# Reshaping a minibinder against ferrous iron transport protein A

The starting design is a 94-residue minibinder that lays its first helix and a long loop against ferrous iron transport protein A from Propionibacteriaceae.

Target sequence: MDTPLLLTGVHPDHTTARRLASLGLRRGSRIELVQRLAGGGRIVSVAGGRVAVDAAVLRELSAEVAA

Starting design: SLLKEKKKELNKLESQKALAKMILELKQAGLSEKEIEKTPIVYHTESGNQVPDSELREYAKKLRKKSKKELKKIEKELDKKVKAAKKEVKKLES

A model of the two together, with the target as the first chain:
């Protein structure tokens, strides 16, 4: 894992965005990719906790390298 | 309406399949049942990104007790049900 990522986009639907935000997955959050899962998902570290996301969720998140 | 009911059923089946797949993958990654319990899971359905409700959290509790082999079988069985449910929804939408 190279550098922490900065979330730039999460989801346009307000209800979905709020649910993700309650887990720390919001625009502007820093995340670290902790572990790869066999099916393409990830365990990520965010906001003092870990969250498992499947591959499809991962594809919907927008992120940039935090510099 | 019948379409809404079938979409709800599809979302439930997709959610169950996603949980079975994710819990299997977490076990494959070496997490214990307790570690998996403490790790929130976000998964995708046709309705968008989801977090389990209370009913699905109880289902996940049962899944965490299953072996990797059992979870692979459960995921395959649920995949068949999801495909069937998707066809039914598509038929009602046409």
């Amino acid at each position: 894992m190279d550098t922490p990522l900065l979330l730039t986009g999460v989801h346009p639907d307000h209800t979905t965005a709020r649910r993700l935000a309650s887990l720390g997955l919001r625009r502007g959050s820093r995340i670290e990719l902790v572990q790869r899962l066999a099916g393409g998902g990830r365990i990520v570290s965010v906001a003092g906790g870990r969250v498992a996301v499947d591959a499809a969720v991962l594809r919907e998140l927008s992120a940039e390298v935090a510099a | 309406s019948l379409l809404k009911e079938k979409k709800k059923e599809l979302n439930k089946l997709e959610s169950q399949k996603a949980l079975a797949k994710m819990i299997l993958e977490l076990k494959q990654a070496g997490l214990s049942e307790k570690e998996i319990e403490k790790t929130p899971i976000v998964y995708h359905t046709e309705s968008g990104n989801q977090v389990p409700d209370s009913e699905l959290r109880e289902y996940a509790k049962k899944l965490r007790k299953k072996s990797k082999k059992e979870l692979k079988k459960i995921e395959k069985e649920l995949d068949k049900k999801v495909k069937a449910a998707k066809k039914e929804v598509k038929k009602l939408e046409s």

On the helix, the binder's Met22 and Leu26 cover the target's Leu37 and Ala52. In the loop, the binder's Pro40, Val42 and His44 form backbone hydrogen bonds with the target's Ala52 and Asp54.

All structures and binding outcomes here are computed predictions, not measurements. Each trial modifies the best design so far, called the template. Substituted residues are always the binder's, and the partners they touch are the target's.

## Trial 1

Proline 40, which rests on Leu23 and pairs with the Ala52 backbone, goes to aspartate. The variant seems, in the prediction, to bind about as strongly as the template, which stays. Aspartate supplies the amide hydrogen that proline lacks, and a backbone bond to Arg50 appears, along with Val51 contact. Losing the bond between the binder's His44 and the target's Glu60 may offset this.

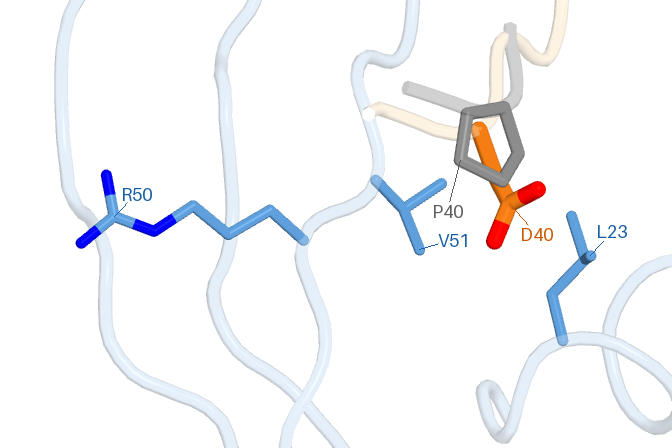
Proline 40 to aspartate near Leu23, Arg50 and Val51, with the old side chain gray, the new one orange and target residues blue. These views use one predicted model apiece and draw its polar contacts as dashes; the text goes by what most predictions agree on, which may be fewer bonds.

## Trial 2

Asparagine 49, a loop residue touching Val57 and hydrogen-bonding to Glu60, goes to threonine. The binder bearing it is predicted to stick better and becomes the template. Threonine keeps both contacts and adds Thr16, although the binder's His44 loses its Glu60 bond. Its methyl group probably suits this partly nonpolar surface.

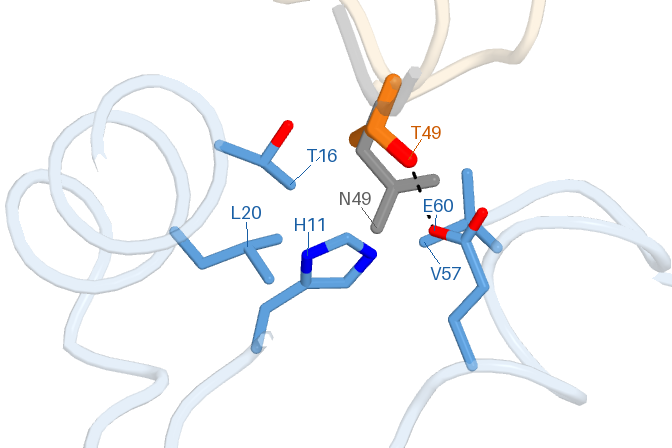
Asparagine 49 to threonine, with Thr16, Val57 and Glu60.

## Trial 3

Glutamate 25, on the first helix, lies against Ala38 and hydrogen-bonds to the Gly39 backbone; it goes to glutamine. In this model, binding appears no better or worse, and the template stands. Glutamine only grazes that loop, suggesting that the charge and hydrogen bond contribute little.

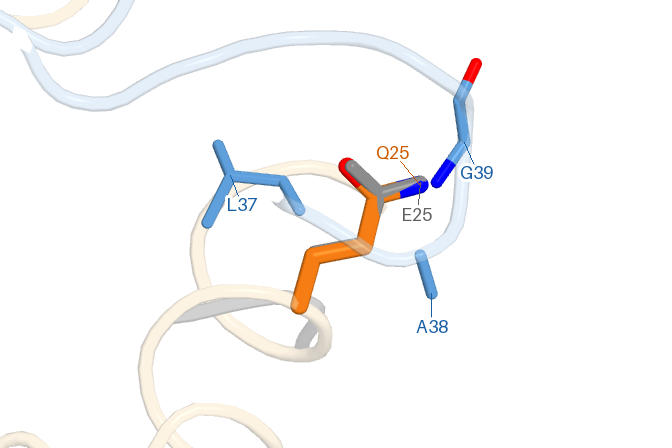
Glutamate 25 to glutamine, with Leu37, Ala38 and Gly39.

## Trial 4

Proline 40, on Leu23, goes to glutamate, and tyrosine 43, a loop residue brushing Asp54 and Val57, to arginine. Predicted binding is far weaker than the template's, so neither is kept. Glutamate makes the same contacts as aspartate did, arginine forms no salt bridge with Asp54, and the binder's Glu25 slips off Ala38. These small shifts hardly explain the drop.

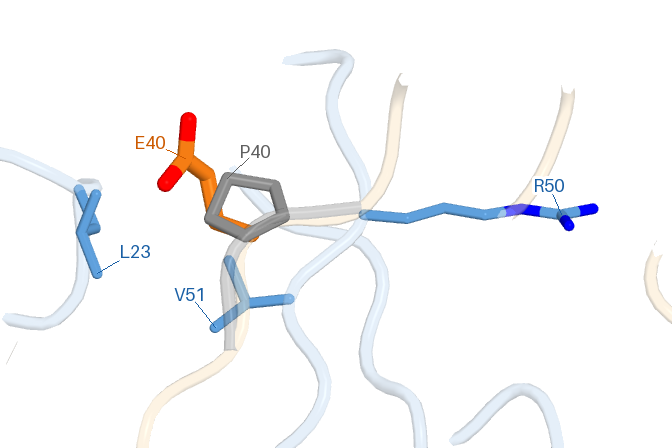
Proline 40 to glutamate, with Leu23, Arg50 and Val51.

## Trial 5

Tyrosine 43, marginal against Asp54 and Val57, goes to phenylalanine, and aspartate 53, on the third helix with no steady partner, to glutamate. The modelled variant seems to bind more strongly, and both substitutions are carried forward. Phenylalanine settles against Asp54, and glutamate forms a salt bridge with Arg19, plausibly thanks to its longer reach. Either could be responsible. Meanwhile, the binder's His44 trades Ala56 for His11, and its Thr49 leaves Val57 and Glu60.

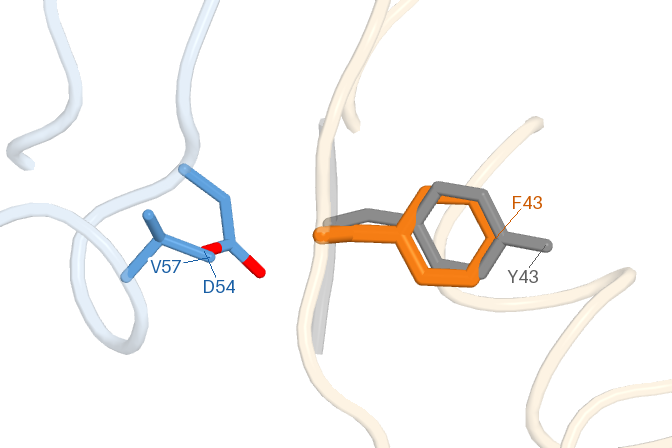
Tyrosine 43 to phenylalanine, with Asp54 and Val57.

## Trial 6

Proline 40, still on Leu23, goes to methionine, and isoleucine 41, which skims Arg19 and Ala52, to valine. This binder is expected to stick far worse and is dropped. New backbone bonds join Met40 to Arg50 and Val41 to Arg19, but the binder's Glu25, Thr39 and His44 each lose a packing partner. The interface may be loosening more widely.

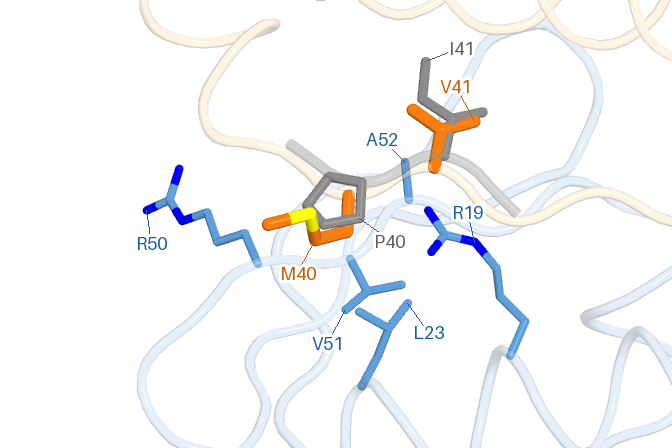
Proline 40 to methionine and isoleucine 41 to valine, with Arg19, Leu23, Arg50 and Ala52.

## Trial 7

Valine 42, now against Arg19 and Leu20 with its backbone bonded to Ala52 and Asp54, goes to phenylalanine. In this model, the binder appears worse at binding, so valine stays. The ring preserves those contacts and adds Leu23, Val51 and Val57. It may simply be too bulky for a site beside paired backbones.

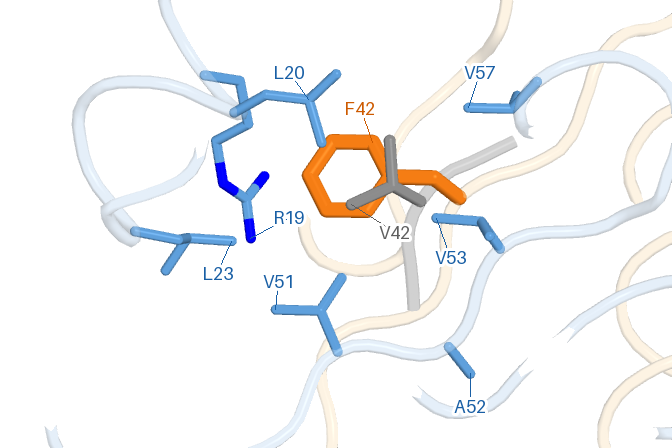
Valine 42 to phenylalanine, with Arg19, Leu20, Leu23, Val51 and Val57.

## Trial 8

Alanine 29, whose backbone bonds to Gln35 from the first helix, goes to lysine, and proline 40, over Leu23, to leucine. Computed binding is far weaker, and the pair is discarded. No reliable arrangement of the complex emerges, so there are no contacts to interpret.

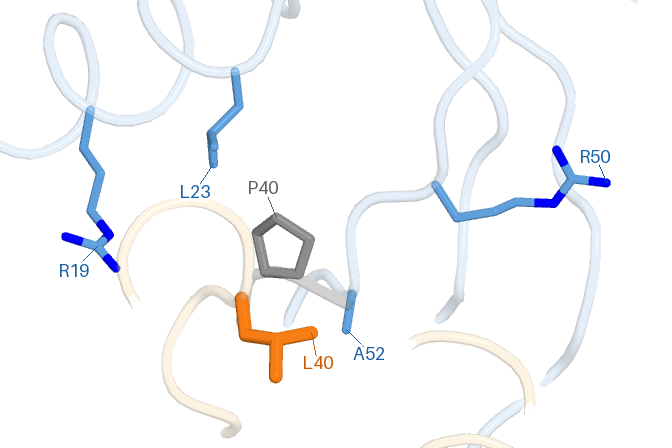
Proline 40 to leucine, with Arg19, Leu23, Arg50 and Ala52.

## Trial 9

Proline 40, on Leu23, goes to phenylalanine, and glutamate 53, paired with Arg19, to tryptophan. The variant seems to bind less strongly in the model and is set aside. Phenylalanine gains Val51 and the Arg50 backbone bond, but tryptophan scarcely reaches Arg19, and the binder's Thr39 loses Val51. The missing salt bridge is one plausible cost.

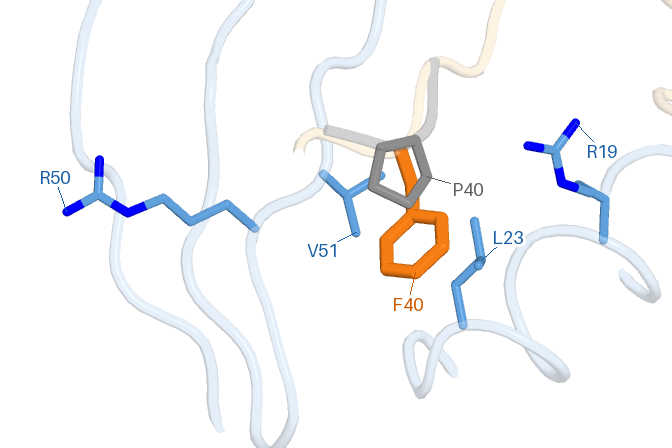
Proline 40 to phenylalanine, with Arg19, Leu23, Arg50 and Val51.

## Trial 10

Glutamate 25, at Ala38 and Gly39, and alanine 29, at Gln35, both go to leucine. The binder bearing them is predicted to stick worse, leaving the template unchanged. Leu25 keeps only Ala38, while Leu29 meets Gln35 and Leu37 without the backbone bond. The binder's Leu26 loses Leu37 and Ala52, and its Leu31 loses Ile43, as though added bulk props the helix away.

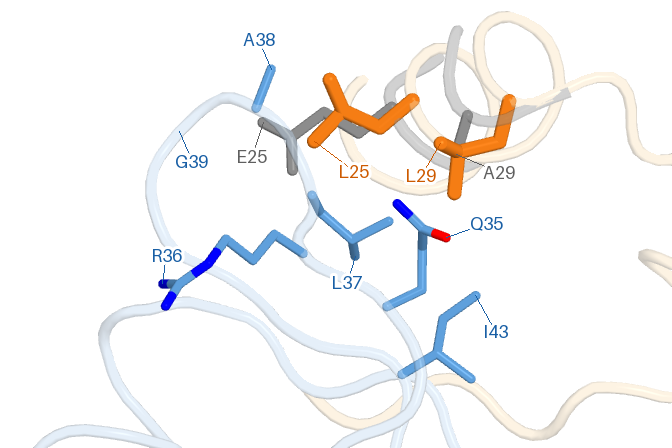
Glutamate 25 and alanine 29 to leucine, with Gln35, Leu37, Ala38 and Gly39.

## Trial 11

Glutamine 28, just brushing Ala38, goes to histidine, and alanine 29, bonded to Gln35, to phenylalanine. In this model, the pair appears to weaken binding, and neither is retained. Histidine finds no steady partner. Phenylalanine lies on Gln35 and Ile43 but loses the backbone bond, while the binder's Leu31 leaves Ile43 and its Met22 leaves Leu37. Again, bulk at position 29 may displace existing packing.

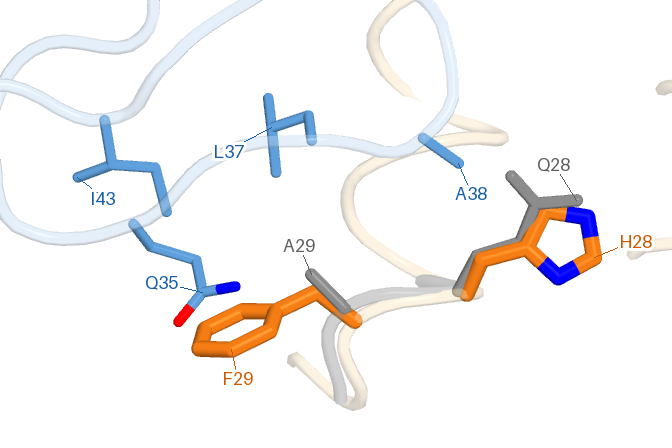
Glutamine 28 to histidine and alanine 29 to phenylalanine, with Gln35, Ala38 and Ile43.

## Trial 12

Valine 42, against Arg19 and Leu20, goes to isoleucine, and glutamate 53, Arg19's salt-bridge partner, back to aspartate. Predicted binding is weaker, so the template holds. Isoleucine gains Leu23, Val53 and Val57, but neither new side chain engages Arg19, which may be the cost.

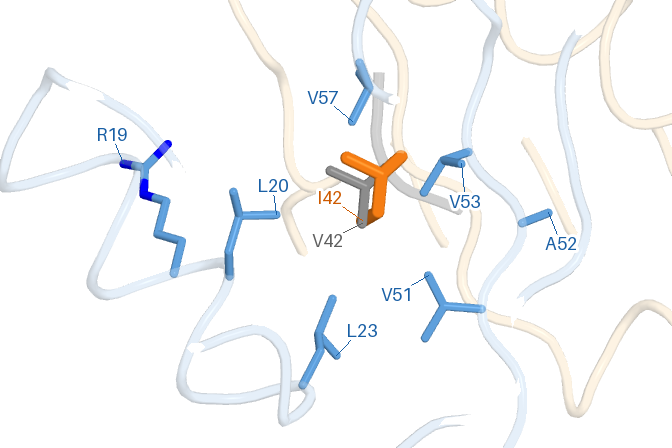
Valine 42 to isoleucine, with Arg19, Leu20, Leu23, Val53 and Val57.

## Trial 13

Valine 42, on Arg19 and Leu20, goes to lysine, and phenylalanine 43, on Asp54, to valine. The modelled variant seems to bind far less strongly and is not kept. Val43 still touches Asp54, while Lys42 lies against Leu20 and Leu23, probably a poor setting for a charge, especially near Arg19. The binder's Ala29 also loses its Gln35 bond.

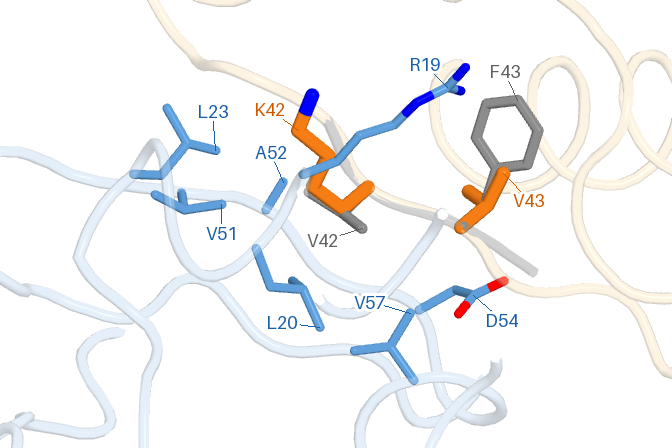
Valine 42 to lysine and phenylalanine 43 to valine, with Arg19, Leu20, Leu23 and Asp54.

## Trial 14

Glutamate 25, at Ala38 and Gly39, goes to tyrosine, and histidine 44, now against His11 and Asp13, to leucine. This binder is predicted to stick better and becomes the template. Tyrosine covers Ala38 and Gly39. Leucine keeps the backbone bond to Asp54 and nestles among Pro12, Thr16, Ala56 and Val57. Both plausibly bury more nonpolar surface, though their contributions cannot be separated.

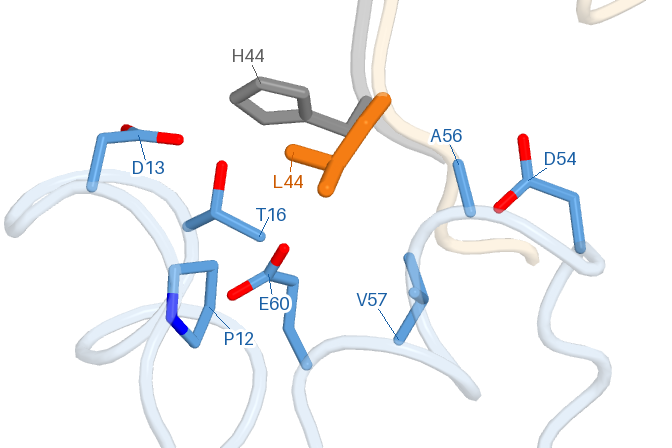
Histidine 44 to leucine, with Pro12, Thr16, Ala56 and Val57.

## Trial 15

Leucine 44, in that pocket, goes to glutamate, and glutamate 53, resting on Arg19, to aspartate. In this model, binding appears worse, and both are rejected. Glu44 keeps only Ala56 and the backbone bond, while Asp53 has no steady partner. A carboxylate probably suits the pocket poorly, but losing Arg19 may also matter.

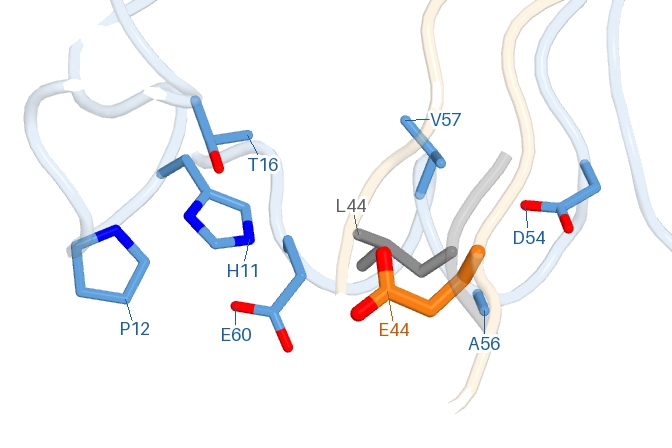
Leucine 44 to glutamate, with Pro12, Thr16, Ala56 and Val57.

## Trial 16

Leucine 44, among Pro12, Thr16, Ala56 and Val57, goes to phenylalanine. Computed binding is far weaker, so leucine stays. The ring keeps all those partners and adds Glu60, while the binder's Glu53 leaves Arg19. The pocket probably cannot take so large and rigid a group comfortably.

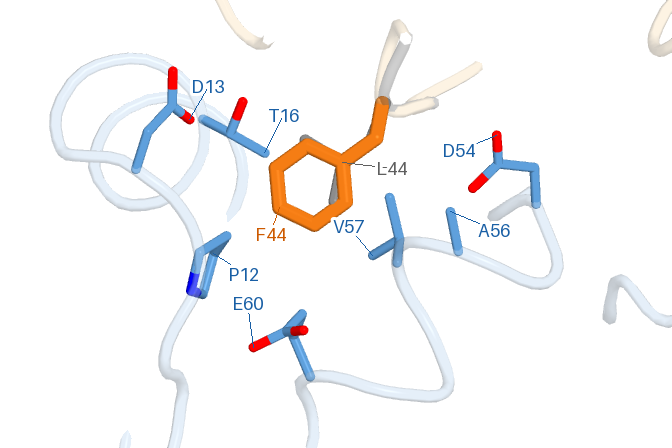
Leucine 44 to phenylalanine, with Pro12, Thr16, Ala56, Val57 and Glu60.

## What this target wants

The best design comes from trial 14 and carries Tyr25, Phe43, Leu44, Thr49 and Glu53. It is predicted to bind far better than the start, with a confidently modelled interface.

Final design: SLLKEKKKELNKLESQKALAKMILYLKQAGLSEKEIEKTPIVFLTESGTQVPESELREYAKKLRKKSKKELKKIEKELDKKVKAAKKEVKKLES

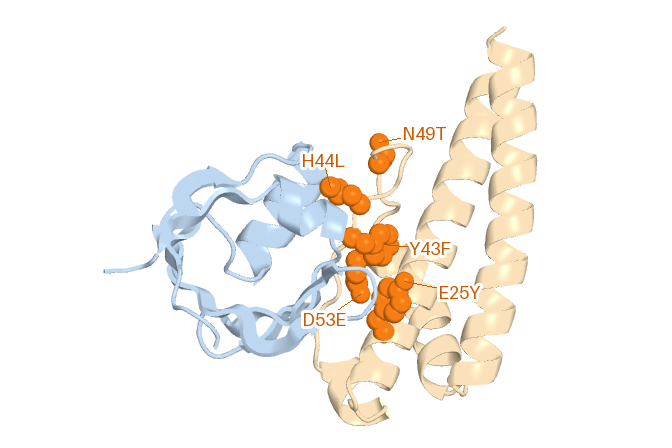
The final complex, with the target pale blue, the binder pale orange and side chains that differ from the start as orange spheres.

The predictions favor a loop whose backbone pairs with the target's Ala52 and Asp54, carrying nonpolar side chains of modest size: valine at binder position 42 and leucine at 44. Proline remains a sound choice at 40, where aspartate ties and larger residues appear only in poorer double variants. Phenylalanine at 43 and a glutamate at 53 long enough to reach Arg19 are favored as a pair. Threonine helps at 49, although its contacts do not persist.

On the first helix, the predictions favor keeping Met22 and Leu26 over the target's strands, a small alanine at 29 beside Gln35, and tyrosine at 25, tested only together with Leu44. They argue against aromatic rings at 42 and 44 and, less directly, against charge at those positions or bulk at 29. Touching more of the target is no guarantee of better predicted binding.